Side-chain recognition of ClpS by a nanobody

The target was the ATP-dependent Clp protease adapter protein ClpS from Rhizobium.

Target sequence: MGSKDGALKPKTATKPRLKRPRLYKVILVNDDYTPREFVILVLRAVFRMSEETGYRVMMTAHKLGTCVVVVCARDIAETKASEATDLAKDAGFPLMFTTEPEE

Starting nanobody, numbered sequentially rather than by an antibody scheme: QVQLQESGGGLVQPGGSLRLSCAASGRNIGFYSMGWFRQAPGKGREFVASIDFLGSKTDYTDSVKGRFTISRDNAKNTMYLQMNNLKPEDTATYYCARLRYRGGRLILGNADHWGQGTQVTVSS

Structure prediction before any mutation:
């Protein structure tokens, strides 16, 4: 966006070269109350992980505090994070998935 | 988001058996711990049995231990209560419900999404 008036074309040095939408990470956040088996269940149901992959992701979050679950378009990332977090909320667990830009 | 419907009740003689079903629609019950409750005429609703979301931990009220078995089939989105050696005091409307956790503990007092109930009558 060059001009504040919108009608004029200021000669600005460089435009960003954006050829595709910015991607977003979905991040599993570790907590001390949600059973491991429930975390894996959500990873399988919402993110289509195998049980083995879900276990590795859950264990990574357990050890490091967080784990990236998937990287995708913003709208998809936000929808899946909300869906997964809502499943946990409905069951009474504090399990949370967040989103943040990749890069 | 989950709707529950009980079935399988009926009239049975003492010593008989019935199997109750709790069919869910909407979200899969595999995300929830589930329970059976009953209400006799003139009494409050009382806990009968519970099963955790894994199916690995069950609990029963004392008067039904050894006679009733709770189970679940998450692939069919259904929970069951097998009732054997039925007695007249088991006569009640039976309800299924979703149970919720708080602070890592399963809390029976927060049951919700009640079905409409199925009548079990045990009489000669």
């Amino acid at each position: 966006m060059g001009s504040k008036d919108g009608a004029l074309k200021p000669k600005t040095a460089t435009k960003p070269r954006l050829k595709r939408p910015r991607l977003y990470k979905v991040i599993l956040v570790n907590d001390d109350y949600t059973p491991r088996e429930f975390v894996i269940l959500v990873l399988r149901a919402v993110f289509r992980m195998s049980e083995e992959t879900g276990y590795r992701v859950m264990m990574t979050a357990h050890k490091l505090g967080t784990c990236v679950v998937v990287v995708c378009a913003r709208d998809i990332a936000e929808t899946k994070a909300s869906e997964a977090t809502d499943l946990a909320k409905d069951a009474g667990f504090p399990l949370m998935f967040t989103t943040e830009p990749e890069e | 988001q989950v709707q529950l419907q009980e079935s399988g009740g009926g009239l049975v003689q003492p010593g008989g058996s019935l199997r109750l079903s709790c069919a869910a629609s909407g979200r899969n019950i595999g995300f929830y711990s589930m329970g059976w409750f009953r209400q006799a005429p003139g009494k409050g609703r009382e806990f009968v049995a519970s099963i955790d979301f894994l199916g690995s931990k069950t609990d029963y009220t004392d008067s039904v231990k050894g006679r009733f078995t709770i189970s679940r089939d998450n692939a069919k989105n259904t929970m069951y209560l097998q009732m054997n050696n039925l007695k007249p005091e088991d006569t009640a409307t039976y309800y299924c419900a979703r149970l919720r956790y708080r602070g890592g503990r399963l809390i029976l007092g927060n049951a919700d999404h009640w079905g409409q109930g199925t009548q079990v009558t045990v009489s000669s």

All structures and shifts in binding were computed predictions, unconfirmed by measurement.

The first trial applied R27L/F53H/R100N/Y101F to the starting nanobody. Its R27, in CDR1, lay against target L87 and formed a salt bridge with D90, while F53, in CDR2, rested on target P35, E37 and F38. In CDR3, R100 hydrogen-bonded to the target backbone at K89 and D90, and Y101 met target F93 and shared a backbone hydrogen bond with A91. The computed verdict was strongly detrimental. No reliable bound arrangement emerged, and the loss could not be assigned to any one change.

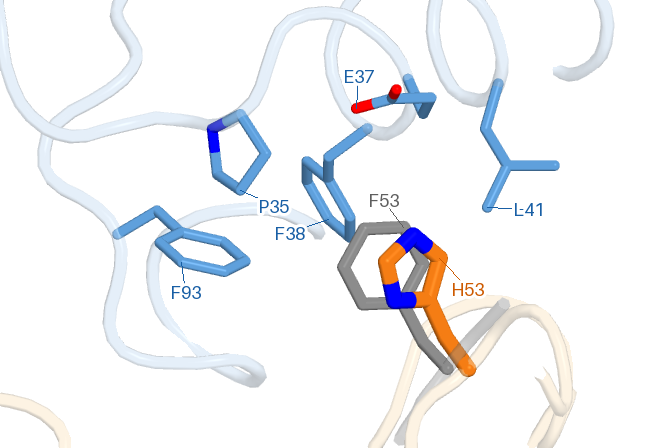
F53H overlaid on the earlier pose near target P35, E37, F38, L41 and F93, with the old side chain gray, the new one orange and target residues blue. Only one of the repeated predictions is pictured each time, with dashes for its possible hydrogen bonds; a bond that most other predictions lack is treated as absent in the text.

The second trial made Y32N/L54S/R102S/G103R. Binder Y32 in CDR1 had leaned on target D90 and A91, and L54 in CDR2 on target E37. In CDR3, R102 had no lasting contact and G103 grazed target Y33. The prediction: a better binder, which became the working design. N32 hydrogen-bonded to the backbone of target D90, S54 only brushed E37, and S102 and R103 added no contact. Binder F53 also gained target F93, while R27 left target L87. A small polar side chain may have suited the backbone at D90, though its effect was not isolated.

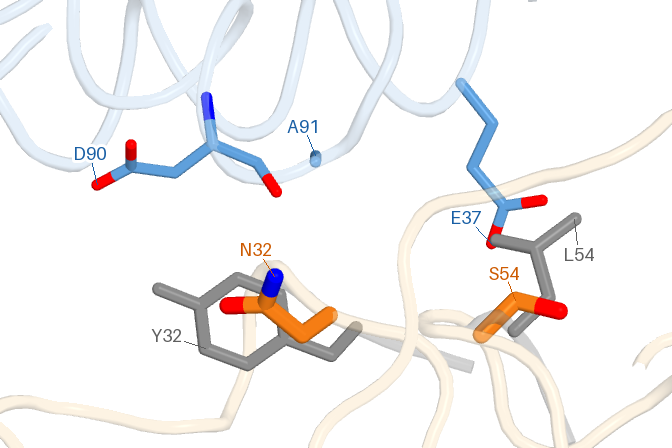
Y32N and L54S beside target E37, D90 and A91.

The third trial tested K57S, at a CDR2 lysine with no persistent partner on the target. The binder bearing K57S was predicted to outperform the working design and replaced it. The serine also stayed clear of ClpS, so contacts did not explain the gain.

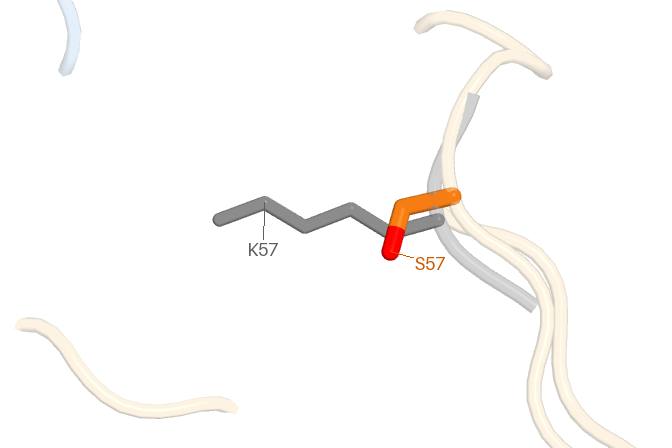
K57S, with no target residue near enough to be drawn.

The fourth trial introduced F53W/S54D/R98T/Y101S. Binder F53 sat against target P35, E37, F38 and F93, and S54 grazed E37. In CDR3, R98 rested on target D90, and Y101 met target G92 and F93 alongside its backbone bond to A91. The substitutions sharply reduced predicted affinity and were dropped. The complex could not be modelled with confidence. An oversized tryptophan, an acid placed near target E37 and the loss of the tyrosine ring were all plausible causes.

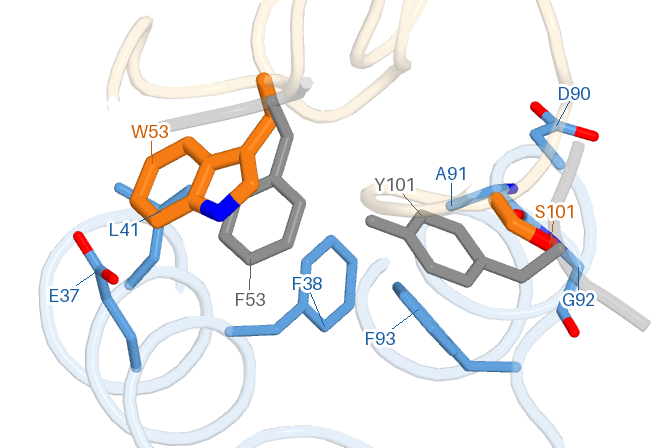
F53W and Y101S overlaid on the earlier pose near target E37, F38, A91 and F93.

The fifth trial made N32W/F53S/R100S. In the working design's model, N32 now only skimmed target D90 and A91, F53 occupied the patch around target F38, and R100 bonded to the backbone of target K89 while lying on A91 and G92. The predicted outcome was a large loss of binding. The variant had no dependable pose; serines probably could not fill the space left by two large side chains, and tryptophan may have crowded its site.

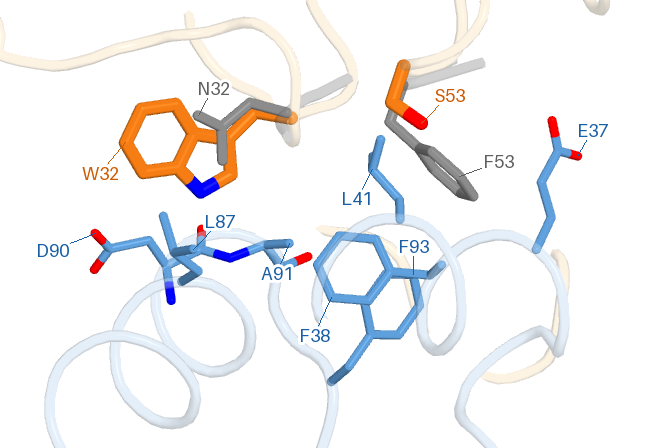
F53S and N32W overlaid on the earlier pose near target F38, D90, A91 and F93.

The sixth trial combined R27K/R100H/R103Y/G104Y. Binder R27 paired with target D90, R100 held the backbone of target K89, and R103 and G104 lightly touched target Y33. For this binder, the set was expected to hinder binding severely. Its placement on ClpS was uncertain. Histidine may have been too short to replace the arginine's hydrogen bond, and replacing glycine may have restricted the shape of CDR3.

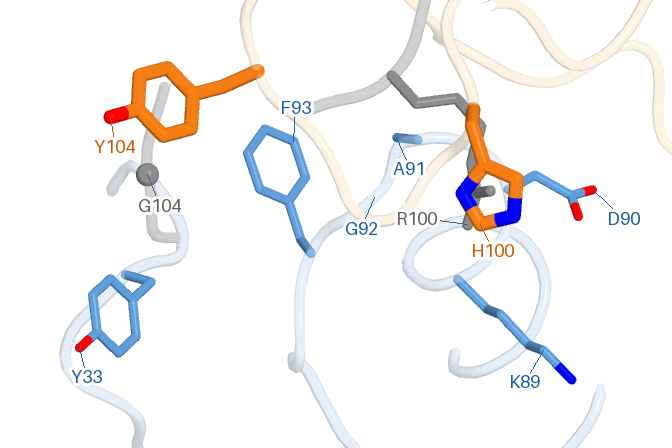
R100H and G104Y overlaid on the earlier pose near target Y33, K89, D90 and G92.

The seventh trial tested N32R/R98K/Y101D/S102R. The old residues lined target D90 through F93, with N32 and S102 in slight contact, R98 on D90, and Y101 engaging A91, G92 and F93. Once modelled, the variant was judged highly detrimental. No trustworthy contacts could be read, but an aspartate in place of a ring would likely have been a poor partner for nonpolar target F93.

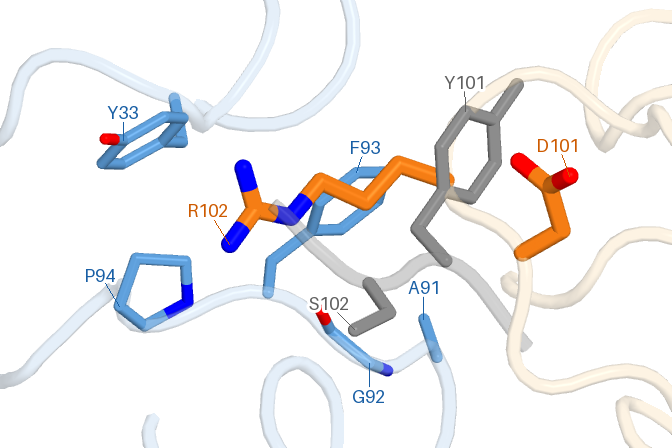
S102R and Y101D overlaid on the earlier pose near target Y33, A91, G92 and F93.

The eighth trial made I29V, shortening a CDR1 residue that had no stable contact with the target. The prediction for I29V: a worse binder, so isoleucine stayed. Valine likewise made no lasting contact, although neighbouring binder N28 came to rest on target L87. The contacts did not account for the loss; isoleucine may have supported the loop from within.

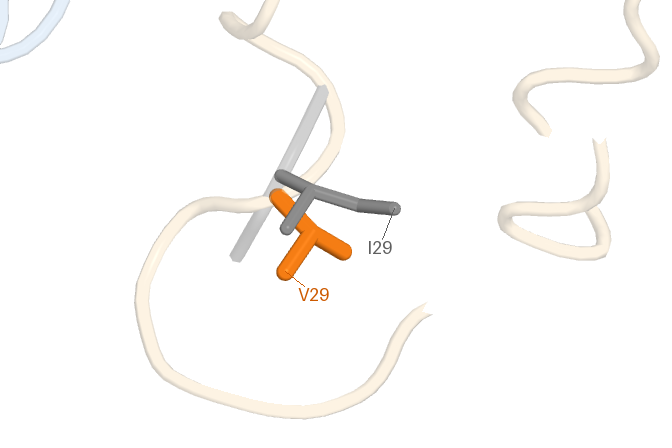
I29V, with no target residue close enough to appear.

The ninth trial introduced R27K/N32L/F53R/R98K. Binder R27, R98 and, marginally, N32 all touched target D90, while F53 covered target P35, E37, F38 and F93. The binder bearing these changes fell far below the working design in predicted binding. It found no convincing pose. Despite the nearby acid of target E37, the largely nonpolar patch may have been unsuited to arginine.

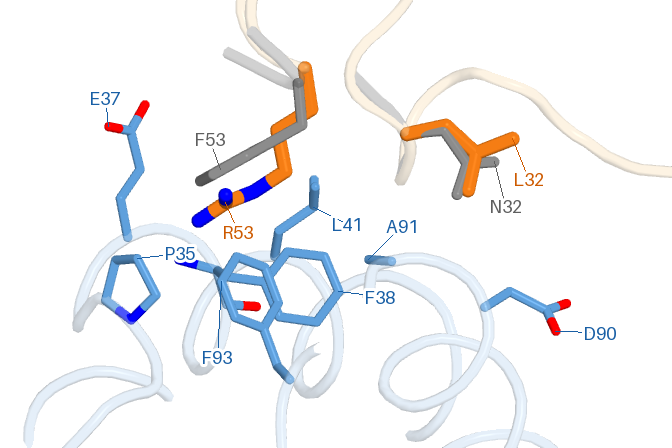
F53R and N32L overlaid on the earlier pose near target E37, F38, D90 and F93.

The tenth trial tested Y101T alone. The tyrosine lay over target G92 and F93, its backbone bonded to that of A91. The substitution greatly reduced computed affinity, and no well-defined complex remained. Threonine has the same backbone groups, so the side chain evidently mattered, probably by covering F93 and holding the backbone in position to bond.

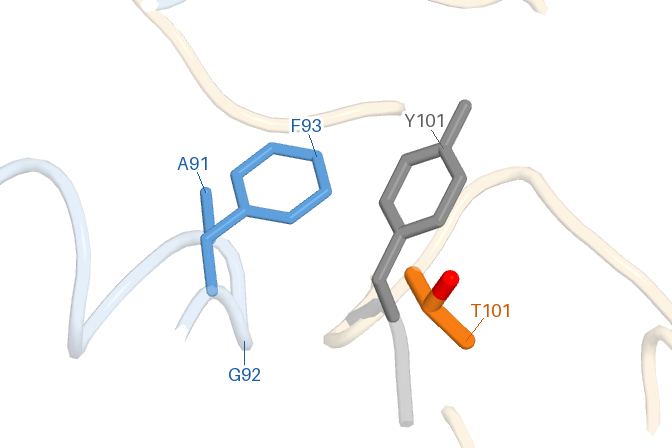
Y101T overlaid on the earlier pose beside target A91, G92 and F93.

The eleventh trial made N32F/F53N/R98S. Binder N32 grazed target D90 and A91, F53 sat by target F38 and F93, and R98 leaned on D90. The modelled outcome was a steep loss of binding. With the bound geometry unresolved, one possible reason was that a small amide could not replace a ring among the target's aromatic side chains.

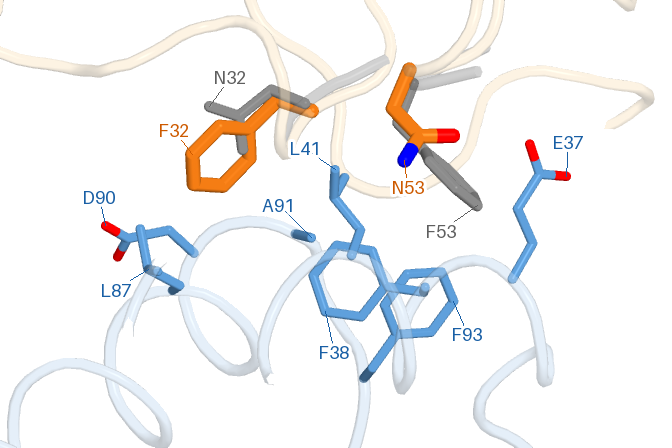
F53N and N32F overlaid on the earlier pose near target F38, D90, A91 and F93.

The twelfth trial combined R27K/G30L/R98Q. Binder R27 formed a salt bridge with target D90, R98 lay against the same residue, and G30 in CDR1 scarcely reached target L41. For this binder, the changes were predicted to help binding, and they entered the working design. K27 kept the salt bridge, L30 settled against L41, and both Q98 and the unchanged N32 hydrogen-bonded to D90. Added nonpolar contact and a better polar fit around the aspartate may both have contributed.

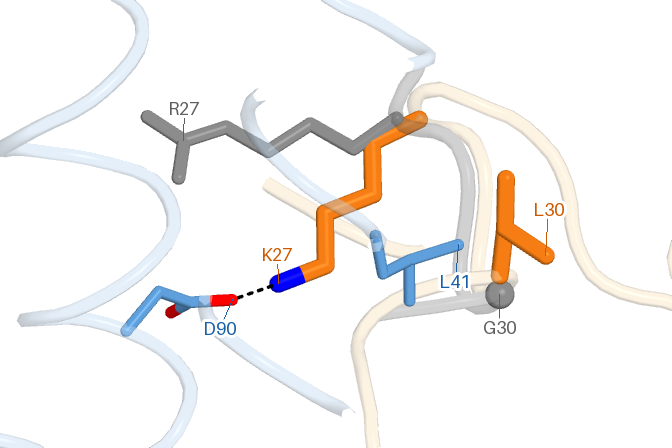
R27K and G30L beside target L41 and D90.

The thirteenth trial tested F53L, replacing the ring that met target P35, E37, F38 and F93. The computed verdict on this variant was severely detrimental. It could not be placed reliably on ClpS. Because leucine is also hydrophobic, the result suggested that the site needed the size and flat shape of phenylalanine.

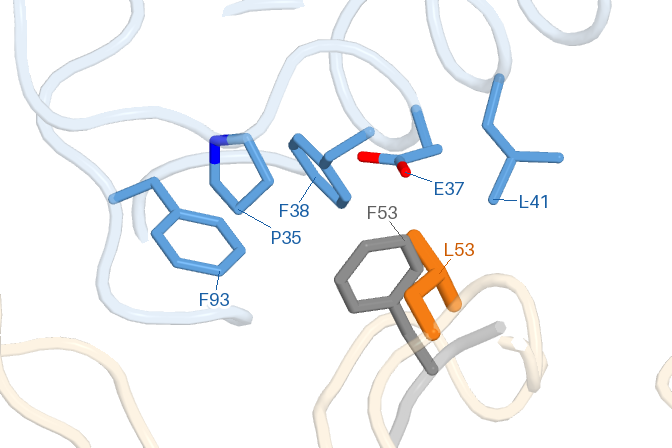
F53L among target P35, E37, F38, L41 and F93.

The fourteenth trial made F31Y in CDR1, where phenylalanine nestled among the target's helical residues F38, L41, V42, A45 and L87. The prediction for F31Y: a much worse binder. Tyrosine kept these contacts except V42, and binder R100 lost its hold on target K89 and G92. The added hydroxyl was probably unwelcome in this nonpolar site and may have shifted the nanobody enough to disturb CDR3.

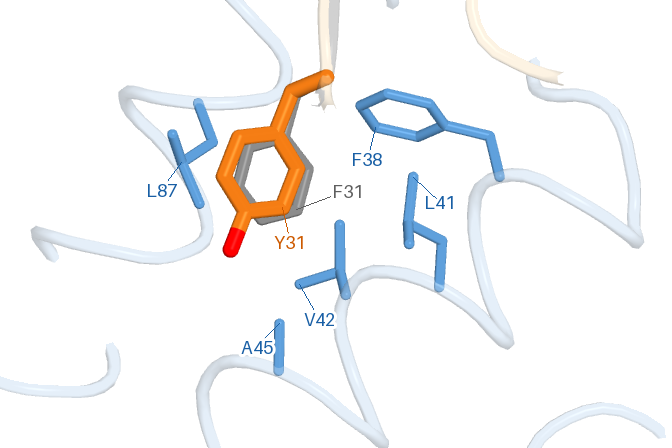
F31Y among target F38, L41, V42, A45 and L87.

The fifteenth trial introduced Q98Y/R100N/Y101L/G104Y, all in CDR3. Q98 hydrogen-bonded to target D90, R100 and Y101 gripped the target stretch from K89 to F93, and G104 brushed target Y33. The binder bearing them was predicted to underperform the working design by a wide margin. No credible pose was found, perhaps because the loop's main contacting side chains had all been replaced together.

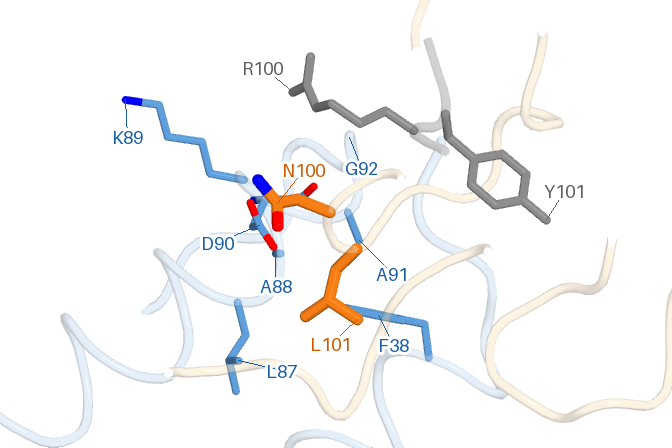
Y101L and R100N overlaid on the earlier pose near target K89, D90, A91 and G92.

The sixteenth trial tested K27I/L30G/R103Q. Binder K27 paired with target D90, L30 rested on target L41, and R103 grazed target Y33. The substitutions markedly reduced predicted affinity. I27 and Q103 had no persistent contacts, and G30 hardly reached L41. Binder N32 and Q98 also lost their hydrogen bonds to D90, and R100 left target G92, suggesting that the salt bridge, the leucine or both had steadied the wider interface.

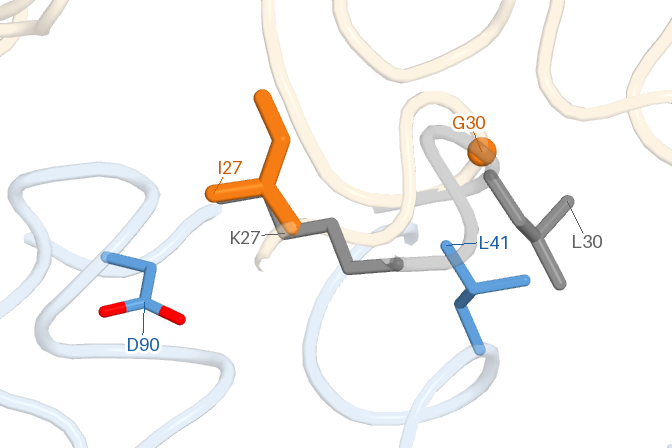
L30G and K27I beside target L41 and D90.

The seventeenth trial made K27R/N32Y/R103G, restoring starting residues. Binder K27 and N32 bonded to target D90, and R103 skimmed target Y33. The computed outcome was a loss of binding, and the working design stood. R27 kept the salt bridge and G103 still grazed Y33, but Y32 lay on D90 and A91 without a hydrogen bond, and binder Q98 lost its own. The bulky ring may have disrupted the polar arrangement around the aspartate.

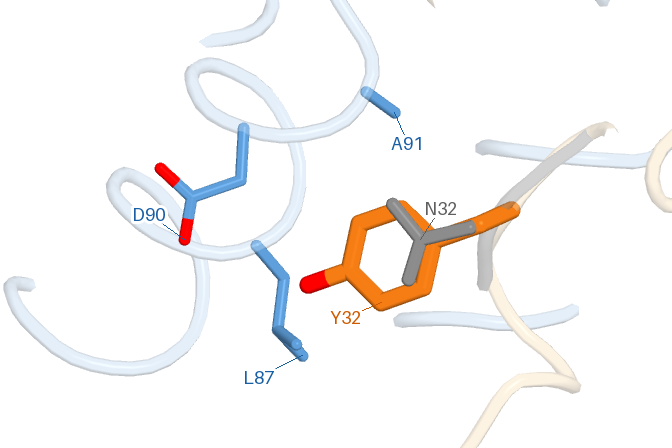
N32Y beside target L87, D90 and A91.

The best design was therefore that of the twelfth trial, carrying R27K/G30L/Y32N/L54S/K57S/R98Q/R102S/G103R. Its interface was modelled with confidence, and it was predicted to bind far better than the starting nanobody.

Final sequence: QVQLQESGGGLVQPGGSLRLSCAASGKNILFNSMGWFRQAPGKGREFVASIDFSGSSTDYTDSVKGRFTISRDNAKNTMYLQMNNLKPEDTATYYCAQLRYSRGRLILGNADHWGQGTQVTVSS

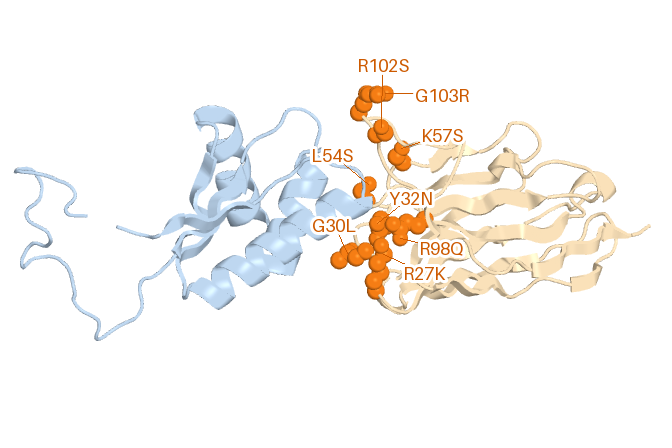
The whole final complex, with the target pale blue, the binder pale orange and side chains that differ from the start as orange spheres.

The predictions favored three aromatic anchors on the binder: F31 against the target's nonpolar helical surface, F53 by target F38 and F93, and Y101 over target G92 and F93. The single changes F31Y, F53L and Y101T each cost much predicted binding, arguing against added polarity at 31 or removal of the rings at 53 and 101. Away from direct contact, the predictions preferred isoleucine to valine at binder position 29 and serine to lysine at 57.

On the weaker evidence of combined changes, they favored surrounding target D90 with a positive side chain at binder position 27 and neutral amides at 32 and 98, with L30 against target L41 and R100 reaching the backbone of target K89. They disfavored every combination that enlarged binder N32, replaced R100, removed the charge at 27 or put tyrosine at 104.